Designing a minibinder against a response regulator receiver protein

The target is a response regulator receiver protein from Ectothiorhodospiraceae, and the sequence shown may be one domain of it.

Target sequence: MHIHLDTTDLMTRVRLESRWRSAGATVTSGDGAERPDLVVIDLAARDVDTVATWRERCPDAAILAFGPHVEGAMLKAARQAGADEVVVRGKVADRVSRRIEGSAAP

Starting binder, 91 residues: SEEEEEKRFNLFKQMFINVLKYMYGISEEKAERDFEDFLEFFGAKRIMKLIERVYEEAGGDENAFDDGLLKMLFKLVMRFMRAKGIKPLNQ

Predicted complex (target, then binder):
Amino acid sequence: MHIHLDTTDLMTRVRLESRWRSAGATVTSGDGAERPDLVVIDLAARDVDTVATWRERCPDAAILAFGPHVEGAMLKAARQAGADEVVVRGKVADRVSRRIEGSAAP
Amino acid sequence: SEEEEEKRFNLFKQMFINVLKYMYGISEEKAERDFEDFLEFFGAKRIMKLIERVYEEAGGDENAFDDGLLKMLFKLVMRFMRAKGIKPLNQ
């Protein structure tokens, strides 16, 4: 499973990539990702236009956005821009790990 | 169990590699070699005990474990890299 993580926060990148790589995923960051299965977008670092850009660029990928608040207008706008899931920051690591484990299950 | 301890150790190793990669600009290949030196520097059994202590202190909270593990790793990496005379990239 190929995951692309879009964040500018160093500690967030280290923590999430390490968790998902240890679960068996391929994780990329930065520009130029090719055909990921899942794009994970940090809304504390990015905006709604970023979600729309990923949706347009990768029409077949799942898009999960996460942010500091579940009830914020930005999270609602992210769904409208094309995010398939929107979760709070505290849930993103596990939510994605469960996707990885589910895809590997016999 | 031994399998669970191995998974926690693998997570620790991945965190080490990513810290070196993103904070020091070190390639993944070199970071894997540096990890062996890191284990020798602190003692592999000591590192494993520290990992398990962080796990026990987290009390089943995975976010608390991840945060605690990364906090410990950062302190150890800074000491290791300082001993080698290597400074982090930009803040």
């Amino acid at each position: 499973m190929h995951i692309h993580l879009d964040t500018t926060d160093l500690m967030t990148r280290v923590r999430l990539e390490s968790r998902w790589r240890s679960a068996g995923a391929t994780v990329t960051s930065g520009d130029g990702a090719e055909r990921p299965d899942l794009v994970v977008i940090d809304l504390a670092a990015r905006d709604v236009d970023t979600v729309a850009t990923w949706r347009e660029r990768c029409p077949d990928a799942a898009i999960l956005a996460f942010g500091p608040h579940v009830e914020g207008a930005m999270l609602k706008a992210a769904r409208q821009a094309g995010a398939d899931e929107v979760v709070v920051r505290g849930k993103v690591a596990d939510r994605v790990s469960r996707r990885i484990e589910g895809s590997a299950a016999p | 169990s031994e399998e669970e301890e191995e998974k926690r150790f693998n997570l620790f190793k991945q965190m080490f590699i990513n810290v070196l990669k993103y904070m020091y600009g070190i390639s993944e290949e070199k970071a894997e070699r540096d990890f062996e030196d890191f284990l020798e520097f602190f003692g592999a059994k000591r590192i494993m005990k520290l990992i398990e202590r962080v796990y026990e202190e987290a009390g089943g909270d995975e976010n608390a474990f991840d945060d605690g593990l990364l906090k410990m790793l950062f302190k150890l990496v800074m000491r290791f890299m300082r001993a080698k005379g290597i400074k982090p990239l930009n803040q």

The site is mostly helical. It includes hydrophobic target residues (Leu10, Met11, Val14), arginines (Arg13, Arg15, Arg19, Arg21), acids (Glu17, Asp94) and small residues (Ser18, Ser22, Ser29, Gly90). Below, target residues are always labelled as such, and all others belong to the binder. All structures and binding outcomes here are computed predictions, not measurements.

Each trial mutates the best design so far and is compared with it. Mutations carry forward only where stated.

Trial 1. What do Tyr22→Asn, Glu28→Arg and Phe65→Leu do to the starting design? Prediction: They destabilize the complex. In helix 1, Asn22 trades tyrosine's hydrogen bond with target Glu17 for one with target Arg13 and covers less surface. In helix 2, Arg28 replaces a salt bridge to target Arg21 with a potentially repulsive pairing of positive charges. Position 65 only grazes the target either way.

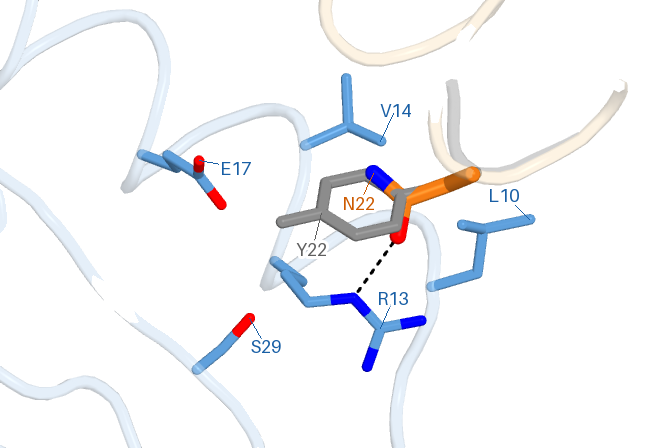
Tyr22→Asn near target Leu10, Arg13 and Glu17, with the old side chain gray, the new one orange and target residues blue. In every panel, a dashed line is a polar contact in that particular model; only those that persist from model to model count as bonds in the text.

Trial 2. How do Leu11→Ile, Asp67→Glu and Leu70→Ile fare? Prediction: A large loss. In helix 1, Ile11 only skims target Ser18 and Arg19, where leucine packs. In helix 4, Glu67 loses the salt bridge to target Arg15, and Ile70 shifts from target Val14 to target Arg15. These mutations preserve chemical character, so shape may be what matters.

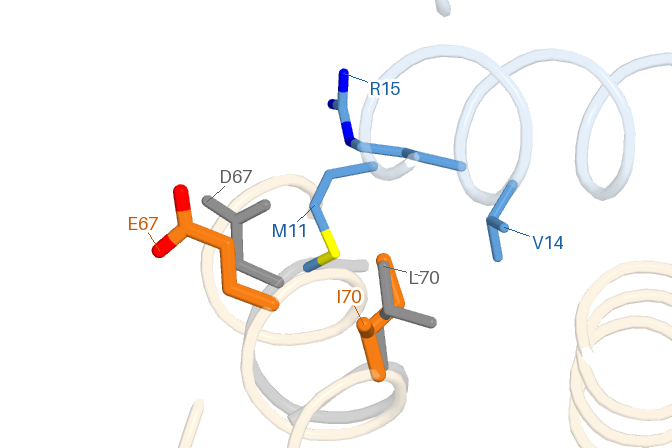
Leu70→Ile and Asp67→Glu with target Met11, Val14 and Arg15.

Trial 3. What follows from Leu11→Gln, Asn18→Asp and Asp67→Glu? Prediction: The complex is strongly destabilized. The binder cannot be placed reliably, so its new contacts are unknown. Making position 11 polar, or adding charge where Asn18 of helix 1 meets hydrophobic target Val14, could contribute.

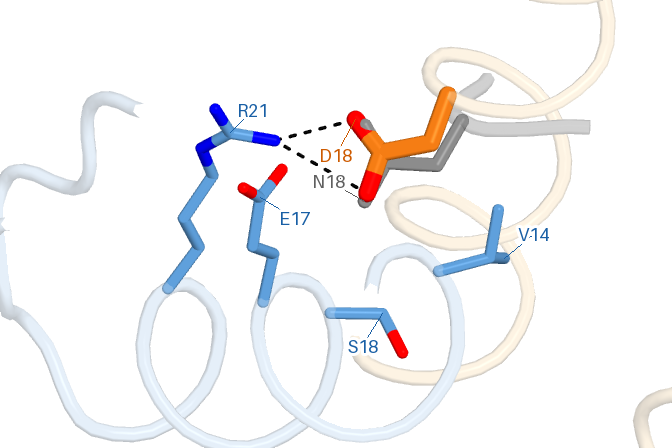
Asn18→Asp with target Val14, Glu17, Ser18 and Arg21.

Trial 4. What is the effect of Asn18→Tyr and Asn63→Gln? Prediction: A loss. Tyr18 covers more surface but exchanges a hydrogen bond to target Ser18 for one to target Arg21. In helix 4, Gln63 rests against target Arg15 without asparagine's hydrogen bonds to that residue and the target Gly90 backbone. Asp67's salt bridge also disappears. The extra packing may not repay these polar contacts.

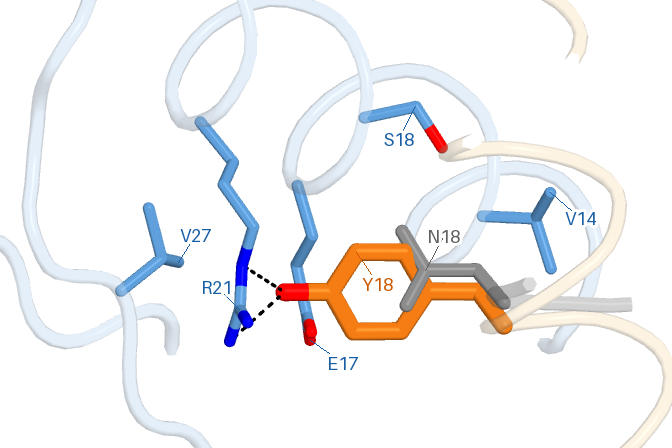
Asn18→Tyr with target Val14, Glu17, Ser18 and Arg21.

Trial 5. How do Gln14→His, Lys21→Arg and Glu62→Ser fare? Prediction: They stabilize the complex. In helix 1, His14 keeps glutamine's contacts with target Ser18 and Ser22 and adds packing against target Arg21. Binder Arg21 forms a salt bridge with target Glu17, though it remains near target Arg21. In helix 4, Ser62 replaces a negative charge beside target Asp94 with a hydrogen bond. Better charge matching is a plausible cause, but no mutation is isolated. All three carry forward.

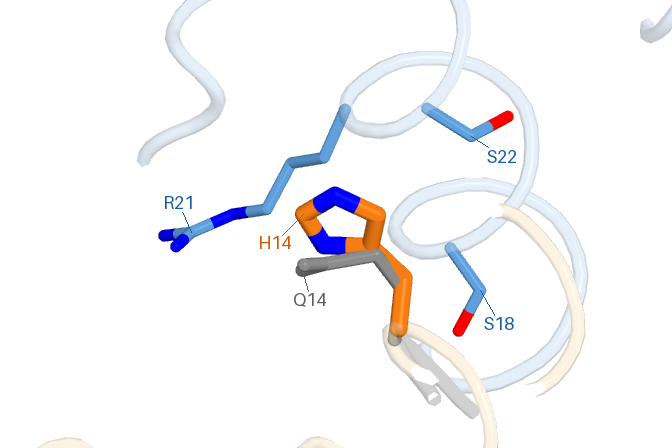
Gln14→His with target Ser18, Arg21 and Ser22.

Trial 6. What happens with Met23→Val and Leu73→Asn? Prediction: A gain. In helix 1, the shorter Val23 only brushes target Leu10, where methionine packs. Position 73 in helix 4 has no lasting target contact before or after. Leu70 gains packing against target Val14 and Arg15, which may reflect better seating, but contacts at the mutated positions do not explain the result. Both mutations carry forward.

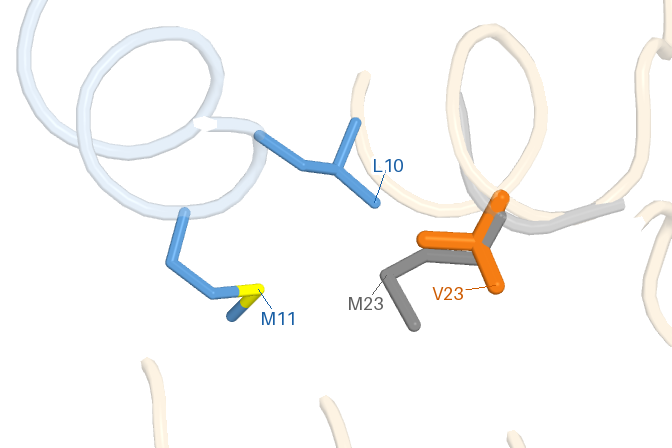
Met23→Val with target Leu10 and Met11.

Trial 7. What do Asn10→Tyr, Arg21→His and Asp66→Tyr do? Prediction: They strongly destabilize the complex. No dependable binding arrangement emerges. Asn10 is peripheral, but binder Arg21 pairs with target Glu17, and Asp66 in helix 4 with target Arg19. Removing two salt bridges is a plausible cause.

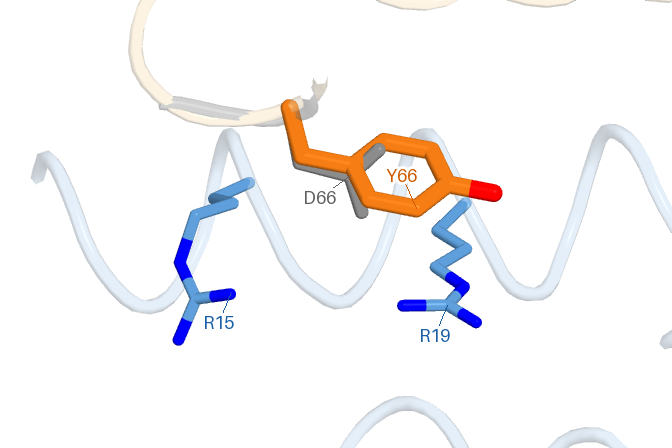
Asp66→Tyr with target Arg15 and Arg19.

Trial 8. How does the complex respond to Leu11→Glu and Asn63→Gln? Prediction: A large loss. Glu11 touches target Arg19 without forming a salt bridge and gives up leucine's packing against target Ser18 and Ser22. The longer Gln63 again loses both hydrogen bonds. An arginine nearby apparently does not guarantee that an acid fits.

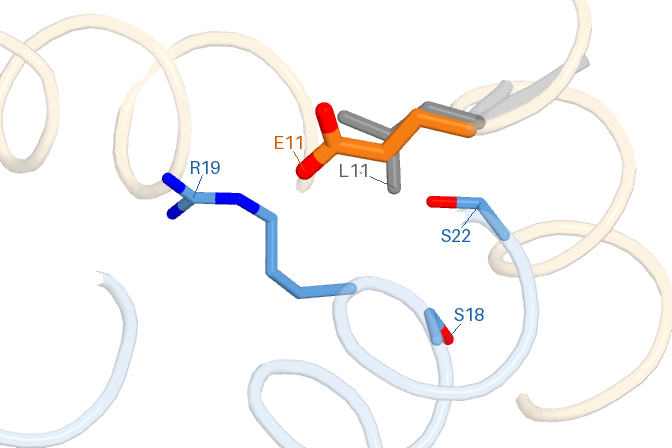
Leu11→Glu with target Ser18, Arg19 and Ser22.

Trial 9. What comes of Asn18→Thr and Asn63→Tyr? Prediction: Essentially no change. Thr18 preserves the hydrogen bond to target Ser18 and adds contact with target Val14. Tyr63 lies against target Arg15 and Gly90 instead of hydrogen bonding to them, and His14 loses its backbone hydrogen bond. New packing may offset the missing bonds.

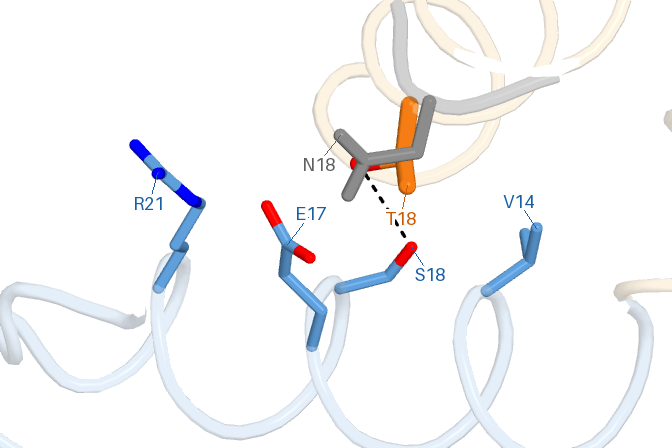
Asn18→Thr with target Val14, Glu17 and Ser18.

Trial 10. What is the effect of Met15→Val and Arg21→Phe? Prediction: The pair strongly destabilizes the complex. Val15 in helix 1 still touches target Ser18, but Phe21 cannot form the salt bridge to target Glu17 and finds no lasting contact. Leu70 also leaves target Val14 and Arg15, suggesting that the disturbance reaches helix 4.

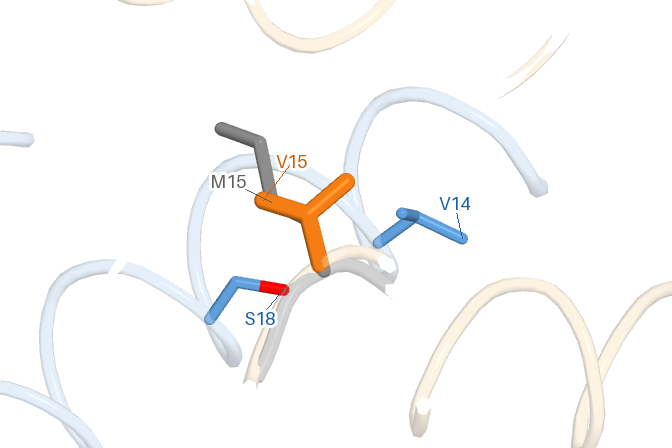
Met15→Val with target Val14 and Ser18.

Trial 11. How do Leu11→Met and Asp67→Glu compare with the best design so far? Prediction: A loss. Flexible, hydrophobic Met11 retains leucine's packing against target Ser18, Arg19 and Ser22, and either acid at 67 only grazes target Arg15. The contacts leave this result unexplained.

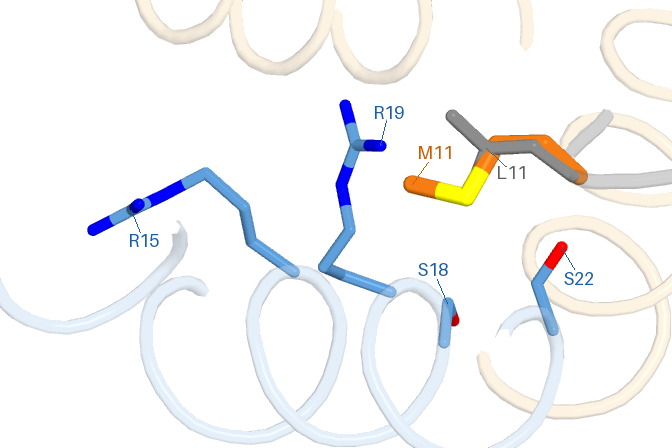
Leu11→Met with target Ser18, Arg19 and Ser22.

Trial 12. What follows from Leu11→Lys, Asp66→Pro and Asp67→Ala? Prediction: A large loss. The binder has no reliable placement. Lysine brings positive charge where leucine meets target Arg19, while two acids vanish from beside target Arg15 and Arg19. Charge mismatch is a likely factor, and proline may also distort helix 4.

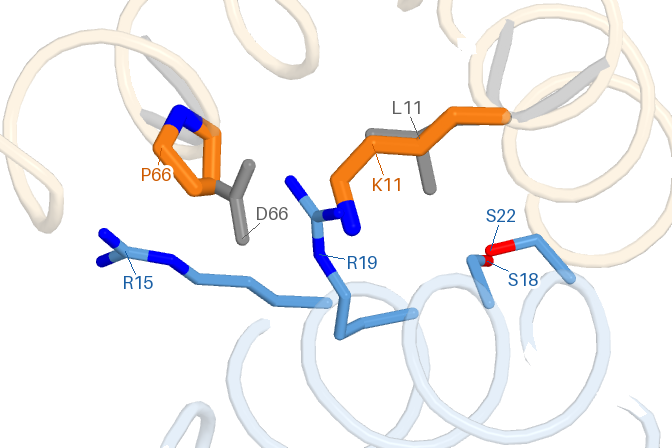
Leu11→Lys and Asp66→Pro, overlaid on the earlier design's pose, with target Arg15, Ser18, Arg19 and Ser22.

Trial 13. What happens with Val23→Phe and Ser62→Asn? Prediction: Stability stays about the same. Phe23 reaches target Leu10, Met11 and Val14, well beyond valine, while Tyr22 loses contact with target Leu10. Asn62 keeps the hydrogen bond to target Asp94. The hydrophobic patch seems to accept a ring without clearly rewarding it.

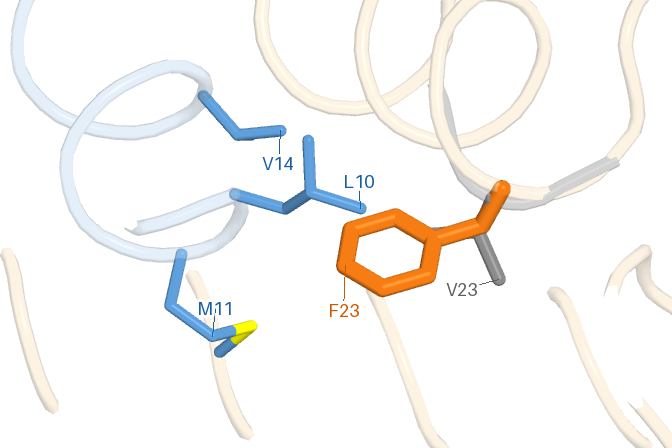
Val23→Phe with target Leu10, Met11 and Val14.

Trial 14. What do Leu11→Pro and Val23→His do? Prediction: They greatly destabilize the complex. Pro11 keeps contact with target Ser22 but loses target Ser18 and Arg19, while His23 gains packing against target Leu10. Proline lacks a backbone amide hydrogen, so it may weaken helix 1 as well as covering less surface.

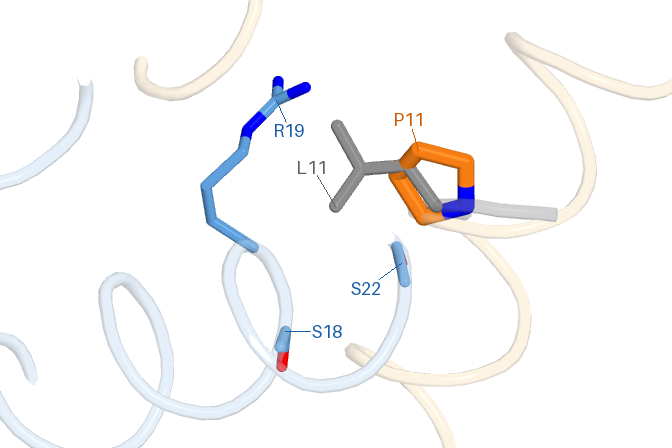
Leu11→Pro with target Ser18, Arg19 and Ser22.

Trial 15. How do Leu11→Phe, Glu28→Lys and Asp66→Glu fare? Prediction: A large loss. The arrangement is too uncertain to read new contacts. Lys28 reverses the charge that pairs with target Arg21, and the larger residues at 11 and 66 might fit poorly around target Arg19.

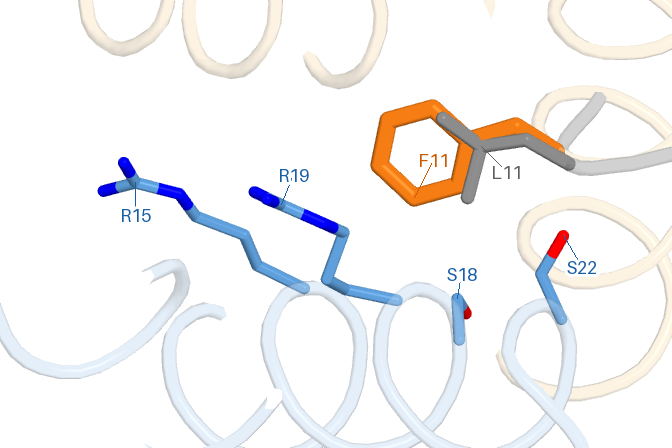
Leu11→Phe with target Arg15, Ser18, Arg19 and Ser22.

Trial 16. What comes of His14→Tyr, Tyr22→Arg and Glu28→Trp? Prediction: The complex is destabilized. Tyr14 keeps histidine's contacts. Arg22 replaces tyrosine's hydrogen bond to target Glu17 with a salt bridge and adds a hydrogen bond to target Ser29. Trp28 rests against target Arg21 without pairing its charge. Losing that salt bridge, or the ring at 22, may outweigh the additions.

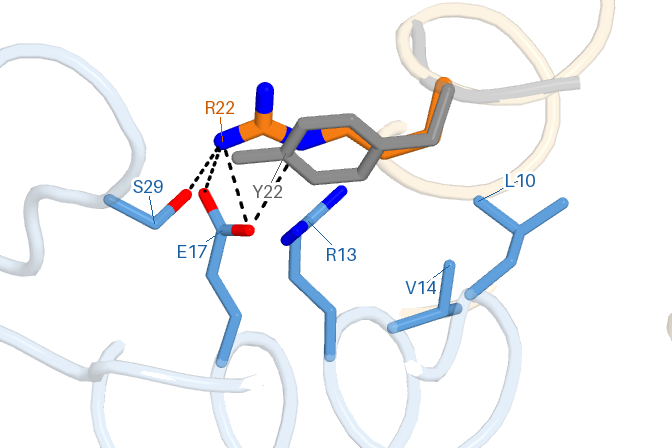
Tyr22→Arg with target Leu10, Arg13, Glu17 and Ser29.

Trial 17. How does the complex respond to Leu11→Phe and Glu28→Pro? Prediction: A large loss. Phe11 touches the same target residues as leucine, but Pro28 gives up the salt bridge to target Arg21, and Leu70 loses target Val14 and Arg15. The missing charge pair, strain in helix 2 or extra bulk at 11 could each contribute.

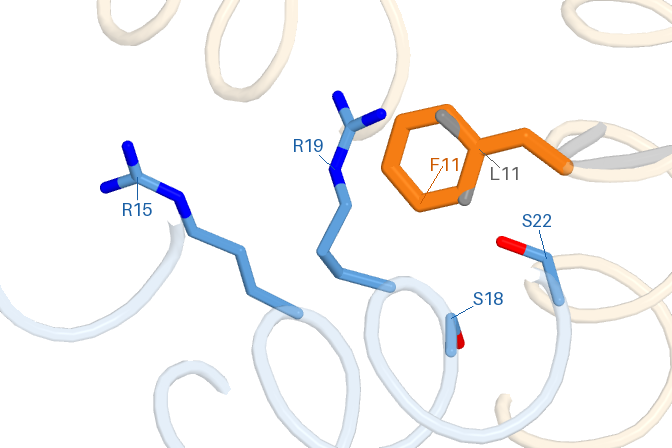
Leu11→Phe with target Ser18, Arg19 and Ser22.

Trial 18. What is the effect of His14→Trp and Ser62→Tyr? Prediction: No appreciable change. Trp14 preserves histidine's packing and the backbone hydrogen bond to target Ser18. Tyr62 merely brushes target Asp94, suggesting that serine's hydrogen bond is dispensable or that tryptophan compensates.

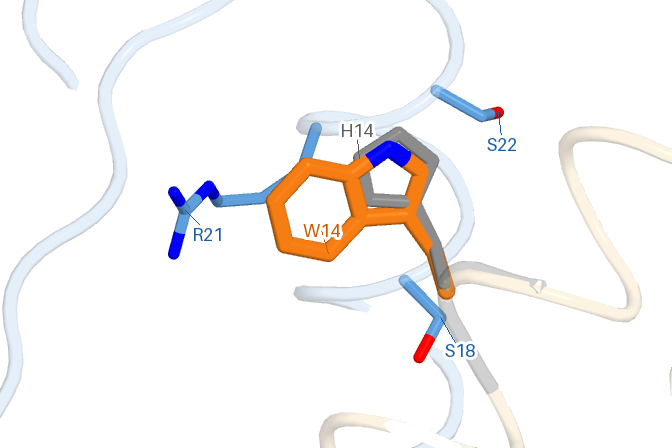
His14→Trp with target Ser18, Arg21 and Ser22.

The best design overall comes from trial 6 and carries Gln14→His, Lys21→Arg, Met23→Val, Glu62→Ser and Leu73→Asn. It shows a large predicted gain over the start, with a confidently modelled interface.

Final sequence: SEEEEEKRFNLFKHMFINVLRYVYGISEEKAERDFEDFLEFFGAKRIMKLIERVYEEAGGDSNAFDDGLLKMNFKLVMRFMRAKGIKPLNQ

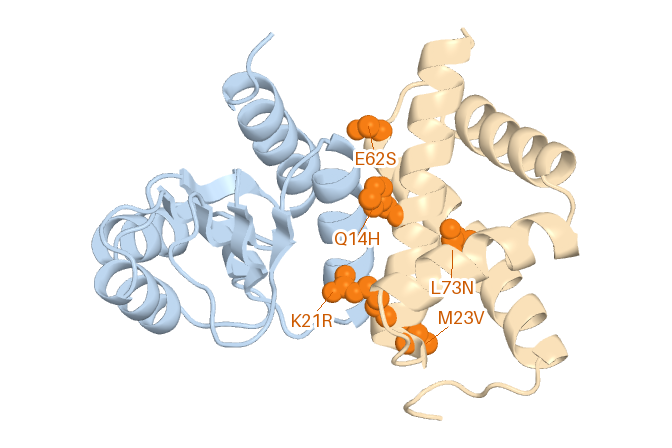
The whole final complex, with the target pale blue, the binder pale orange and side chains that differ from the start as orange spheres.

Because every trial combines mutations, what this target wants at each position is an inference. The predictions favor charge partners: Arg21 for target Glu17, Glu28 for target Arg21, and Asp66 for target Arg19. For packing, they favor Leu11 and Met15 around target Ser18, Tyr22 across target Leu10, Val14 and Glu17, and Leu70 against target Met11, Val14 and Arg15. They also favor an aromatic ring at 14, a small neutral hydrogen-bonding residue at 18, and an uncharged residue at 62 beside target Asp94. Position 23 appears to accept valine or phenylalanine, and 63 asparagine or tyrosine.

The predictions argue against replacing Leu11, removing or reversing the paired charges, using glutamine at 63, and putting proline in the contacting helices. Even conservative mutations appear among the predicted losses, and added contact alone does not ensure a predicted gain.